# Mutations in a minibinder against a Pseudonocardiaceae NUDIX domain-containing protein

The site on this target, a NUDIX domain-containing protein from Pseudonocardiaceae, mixed exposed aromatic rings with acidic side chains. A binder had to cover the nonpolar patches while leaving the carboxylates solvated or paired. All structures and binding effects described here were computed, and none was measured.

Target sequence: MIGSIDVIANGIVCYDQSLLLSRRGGWDFWTLPGDSVKPGEPIEEALKRTLQTALRTPLHSHDLSSVVESMESADGRPNHELHFLFDVELDEPVQDNAGSDIETRWFWWGDIDSVDIRPSALANQVRDPAFEQRVWIPATCSVNEEAVRSG

Starting binder, 78 residues: MDELFKEIAKELEEDQPDLLEELKKKNKILANKFKRKFFYEVVKAWKKHPDKSFEERYDAAKDVADKMKEILIKLLKQ

The predicted pose of the binder on its target:
Amino acid sequence: MIGSIDVIANGIVCYDQSLLLSRRGGWDFWTLPGDSVKPGEPIEEALKRTLQTALRTPLHSHDLSSVVESMESADGRPNHELHFLFDVELDEPVQDNAGSDIETRWFWWGDIDSVDIRPSALANQVRDPAFEQRVWIPATCSVNEEAVRSG
Amino acid sequence: MDELFKEIAKELEEDQPDLLEELKKKNKILANKFKRKFFYEVVKAWKKHPDKSFEERYDAAKDVADKMKEILIKLLKQ
């Protein structure tokens, strides 16, 4: 049963034909750098908080790209999530970082199909975005809505 | 061979600099989405047949870049 909705701020950070991804220790899959928005915390502040911690550098700029609804967490457990995906520009490129809890790494677009990016709704938006003015990507694009309602 | 292609892929993007800049001015969200998809599709075409000659692989990537240019023109017209 899903009892609450998590709001998550994620960064799409691109540089030199590569995408920055992150994973927690023990994961064999990757996701966009990001974290849950805390109660009372503006969403853009959550973005800055998580990315500056992970990248150890201030952001040059950020722009909202899309809001993606997912009915599962990155590790596949049922969880109702709203991902605010921001296109992020950095002043300078950052290196891969094998931190103790969270690893970040650059992946060239030529290698990206071999990378397991989760949840799939985010992976789809990163690799195959719809060219539309609207930013809202509902759960019906990635999961059977009737199955979610009946569960 | 991939390293050489990375430089050539930059040249394929630069073949449309005025159009992409115009899209950025009209709709930065769409421009960012287009740039990501451009590189993804062009590089995917390059990697699809790794046993072919450099020229054949480049031609496949350029064909995709040309198709992406048509999409860019459509986005500019809304």

Helix 2 of the binder supplied most of the starting interface, flanked by helices 1 and 3. Each mutant was made from and compared with the baseline, the best design up to that point. Mutations were carried forward only when they improved on it. Mutated positions always belong to the binder.

## I29Y, N32R, K37W and L75I

In helix 2, I29 touched target S65, N32 hydrogen-bonded to target D87, and K37 formed a salt bridge with target D128. In helix 3, L75 touched target F131. The mutations probably left the binder holding less tightly, according to the prediction.

Y29 added target L64 and Q133, R32 paired with target D63 and E89, and I75 kept its contact. However, W37 lacked the salt bridge, and binder R36 lost its hydrogen bond to the target V126 backbone. Such losses may have outweighed the additions.

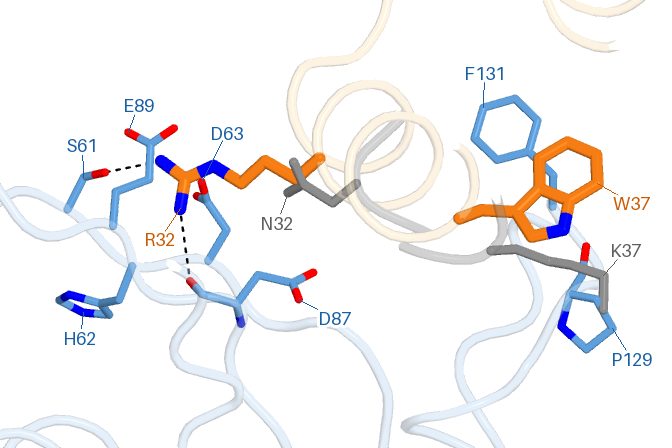
N32R and K37W near target D63, D87, E89, P129 and F131, with old side chains gray, new ones orange and target residues blue. Only one of the repeated predictions is pictured each time, with dashes for its possible hydrogen bonds; the text counts only contacts that most of the models share.

## R36Y

R36, in helix 2, lay against target I12, C14 and W109, paired with target D87 and hydrogen-bonded to the target V126 backbone. Scored against the target, the mutant showed essentially no change in predicted affinity.

Y36 gave up those polar bonds but kept the nonpolar contacts and added target P129. Its ring may have compensated, as may new hydrogen bonds from binder K33.

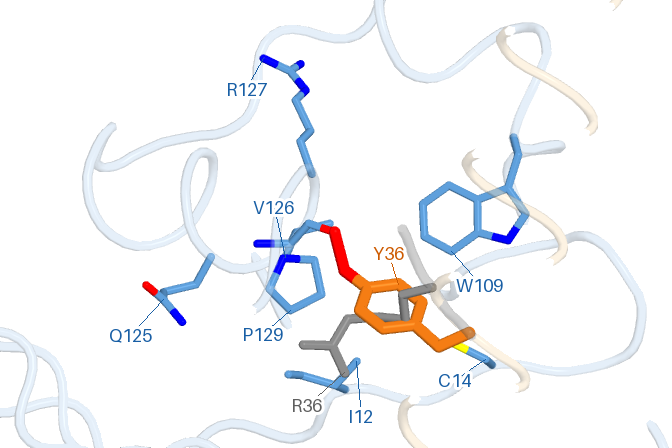
R36Y with target I12, C14, W109, V126 and P129.

## F39D

F39, in helix 2, rested on target Q17 and W109. The binder with F39D was predicted to outbind the baseline, and replaced it.

D39 only grazed target W109, and a backbone hydrogen bond between binder K6 and target Q17 disappeared. The contacts did not explain the gain, although a small polar group may have suited this spot better than a ring.

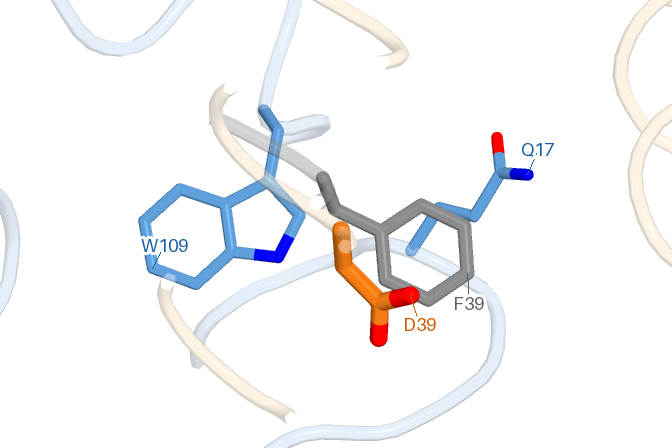
F39D with target Q17 and W109.

## D2E, N27F, K28Q and K37L

Loop residues D2 and N27 touched target W108 and Q133, respectively, while K28 and K37 in helix 2 formed salt bridges with target D63 and D128. Benchmarked against the baseline, this mutant ranked far lower for predicted binding.

The binder could not be placed reliably, so its new contacts were unknown. Removing positive charges opposite carboxylates was a plausible cause, but no mutation was isolated.

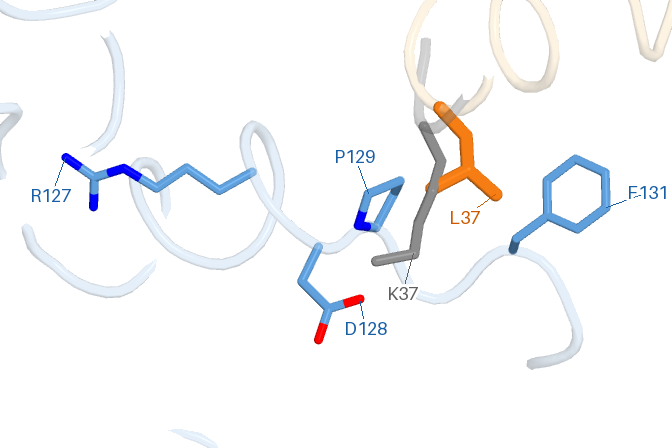
K37L with target R127, D128, P129 and F131.

## I29V

I29, early in helix 2, only brushed target L64, S65 and V135. With I29V, the modelled complex stayed about as stable as before.

V29 sat against target S65, suggesting that the extra carbon of isoleucine had contributed little.

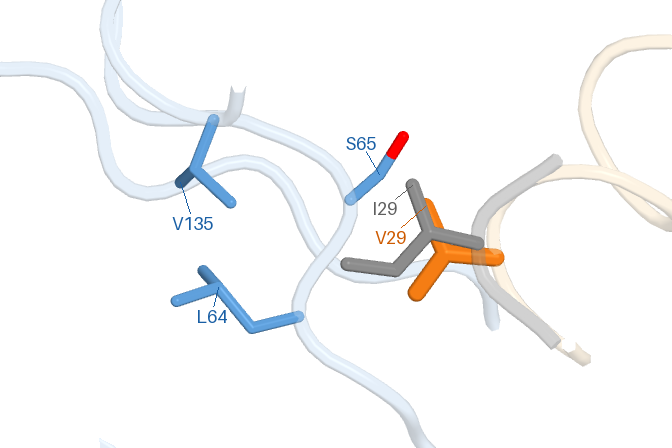
I29V with target L64, S65 and V135.

## R36K

R36 contacted target I12, C14 and W109, paired with target D87 and hydrogen-bonded to the target backbone at Q125 and V126. The prediction was that R36K left the binder less tightly bound.

K36 retained only target C14 and the salt bridge. Since tyrosine had been tolerated without that bridge, broad coverage of the nonpolar patch probably mattered more than charge alone.

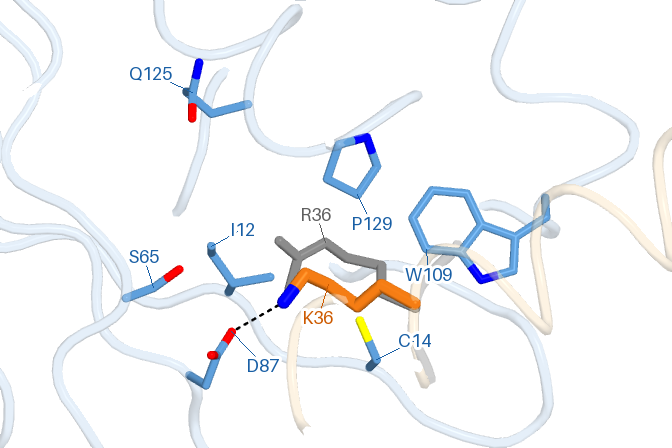
R36K with target I12, C14, D87 and W109.

## I71V

I71, in helix 3, leaned on target F131. Assessed against the target, I71V gave about the same computed affinity.

V71 still reached the ring, so the shorter side chain apparently sufficed.

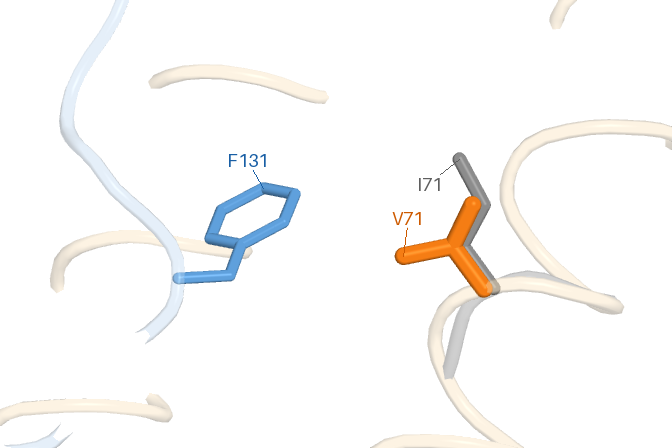
I71V with target F131.

## K6L, N27V, K33E and K47E

K6 in helix 1 touched target W108, and loop residue N27 touched target Q133. In helix 2, K33 lay on target P129 and F131, and K47 on target W108 and G110. The binder with these mutations underperformed the baseline by a wide predicted margin.

No trustworthy bound arrangement emerged. The sharp shift toward negative charge may have repelled the acidic site.

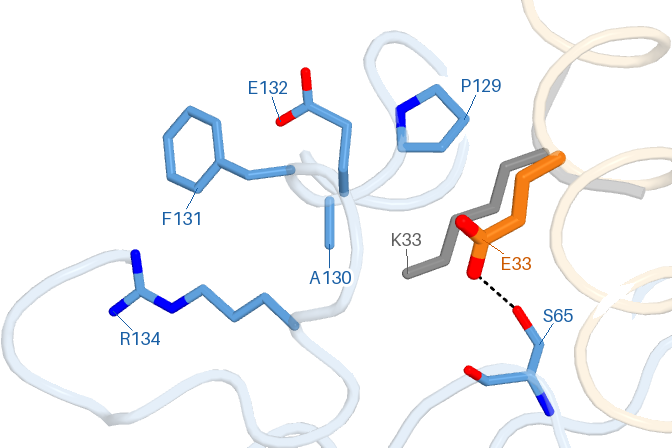
K33E with target P129, F131, E132 and R134.

## K47L

K47 lay against target W108 and G110 at the far end of helix 2. Compared with the baseline, K47L ranked about equally for predicted binding.

L47 preserved both contacts, suggesting that the hydrocarbon part of lysine had been the useful one.

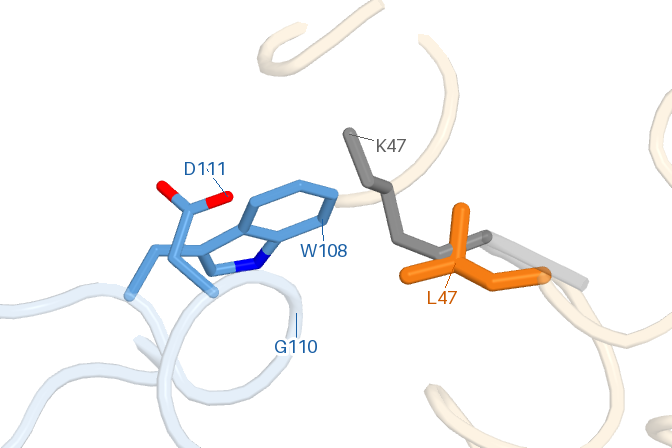
K47L with target W108, G110 and D111.

## K10I, N27S, I71V and L75M

K10 in helix 1 skimmed target D16, loop residue N27 met target Q133, and I71 and L75 in helix 3 met target F131. After these mutations, the complex was predicted to hold much as before.

I10 had no persistent partner, while S27, V71 and M75 kept the earlier ones. These positions appeared to tolerate some variation.

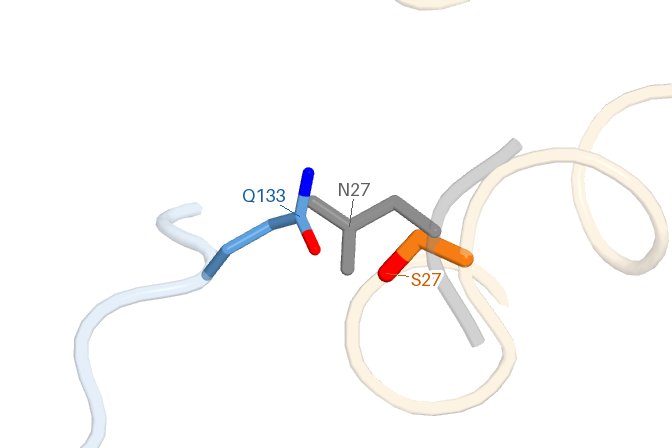
N27S with target Q133.

## F5Y, K28R, A31R and E41L

F5 in helix 1 lightly touched target Q17 and W108. In helix 2, K28 paired with target D63, whereas A31 and E41 had no lasting target contact. Together the mutations probably tightened binding, as computed, and the mutant became the baseline.

Y5 settled on target W108, R28 kept the salt bridge, and R31 and L41 remained without regular partners. Binder M1 gained contact with target Q17 and W108, and binder D39 hydrogen-bonded to target Q17. Better coverage of the tryptophan and a more positive net charge could both have helped, but their contributions were not separated.

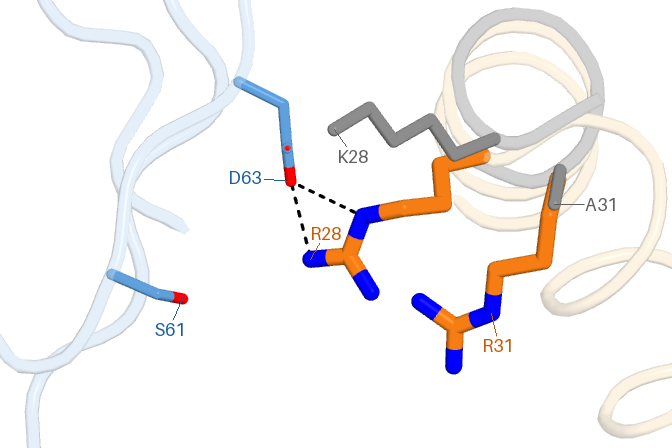
K28R and A31R with target S61 and D63.

## K33I, K35S, K37S and M68L

In helix 2, K33 and K37 lay on target P129 and F131 and hydrogen-bonded to that loop's backbone, with K37 also pairing with target D128. K35 grazed target Q17, and M68 in helix 3 touched target F131. Scored against the target, this mutant showed a large loss in predicted affinity.

I33 only brushed target S65 and E132, S35 had no stable contact, and S37 and L68 touched just target F131. Loss of the long lysines' grip on the loop was the likeliest explanation.

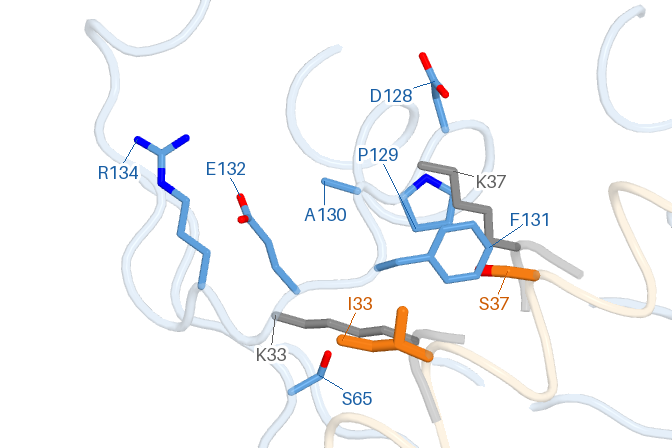
K37S and K33I with target D128, P129, F131 and R134.

## D2S, N32P, K33E and L75F

D2, near the N-terminus, touched target W108, and N32 hydrogen-bonded to target D87. K33 held target P129, F131 and R134, and L75 met target F131. The binder with these mutations was predicted to fall far short of the baseline.

The binder shifted on the target. S2 moved to target Q17, P32 lost the hydrogen bond, E33 lay near the like-charged target D87, and F75 made no consistent contact. Repulsion and proline's strain on helix 2 may both have contributed.

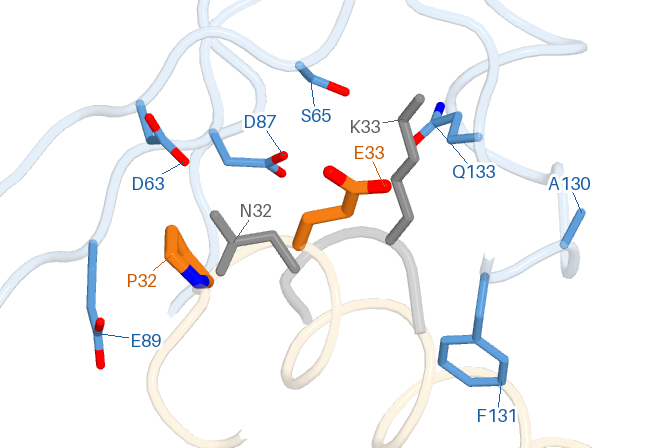
K33E and N32P with target D63, D87, F131 and Q133.

## L72A

L72, in helix 3, had no sustained contact with the target. Benchmarked against the baseline, L72A ranked about level for predicted binding.

A72 likewise stayed off the interface, which probably explained the tolerance. The salt bridge from binder K24 to target E89 disappeared without evident cost.

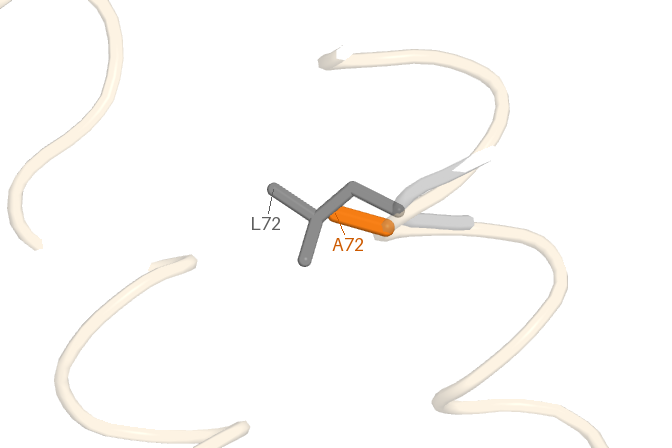
L72A, with no target residue close enough to be drawn.

## V43I

V43, in helix 2, nestled against target W108, W109 and G110. Owing to V43I, the modelled complex weakened.

I43 kept both tryptophans but exchanged target G110 for Q17, and binder M1 lost target Q17 and W108. The added carbon may have crowded a close fit.

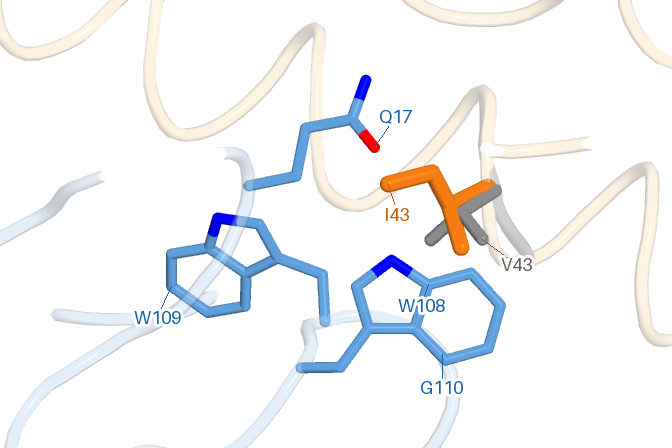
V43I with target Q17, W108, W109 and G110.

## D39H

D39 hydrogen-bonded to target Q17 and rested against target W109. D39H was expected to leave the binder far less tightly bound.

H39 made only glancing contact with either, and binder M1 and Y5 came away from target W108. As phenylalanine had also trailed aspartate, a ring seemed poorly suited to this position.

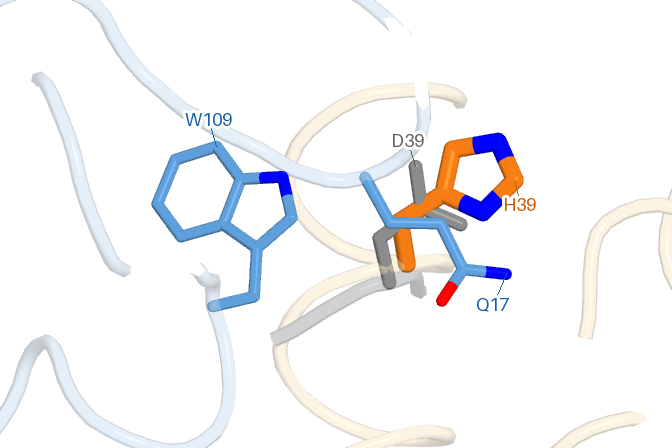
D39H with target Q17 and W109.

## The final design and what the target favored

The best design carried F5Y, K28R, A31R, F39D and E41L. Its predicted binding was far better than that of the start, and its interface was modelled with confidence.

Final sequence: MDELYKEIAKELEEDQPDLLEELKKKNRILRNKFKRKFDYLVVKAWKKHPDKSFEERYDAAKDVADKMKEILIKLLKQ

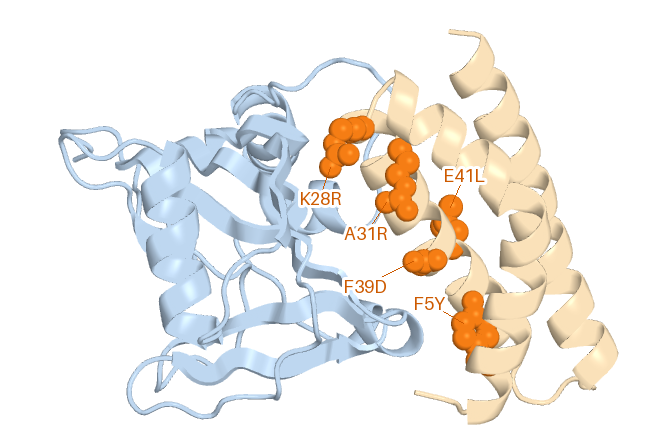
The whole final complex, with the target pale blue, the binder pale orange and side chains that differ from the start as orange spheres.

The predictions favored an interface carried by binder helix 2. Position 36 needed a large side chain, arginine or tyrosine, spanning target I12, C14 and W109. Aspartate was preferred at 39 and valine at 43, while lysine or leucine served at 47. Binder Y40 touched target W109 and hydrogen-bonded to target D113, but was never varied.

Mutants with several changes suggested, less directly, keeping lysines at binder positions 33 and 37, asparagine at 32, a positive residue at 28 and tyrosine at 5. Nonpolar binder residues 30, 34, 68, 71 and 75 surrounded target F131, with conservative replacements tolerated at 71 and 75.

The predictions disfavored lysine at 36, rings at 39 and extra bulk at 43. On the evidence of combined mutations alone, they also argued against proline in helix 2 and against trading the lysines at 33 and 37 for neutral or acidic residues.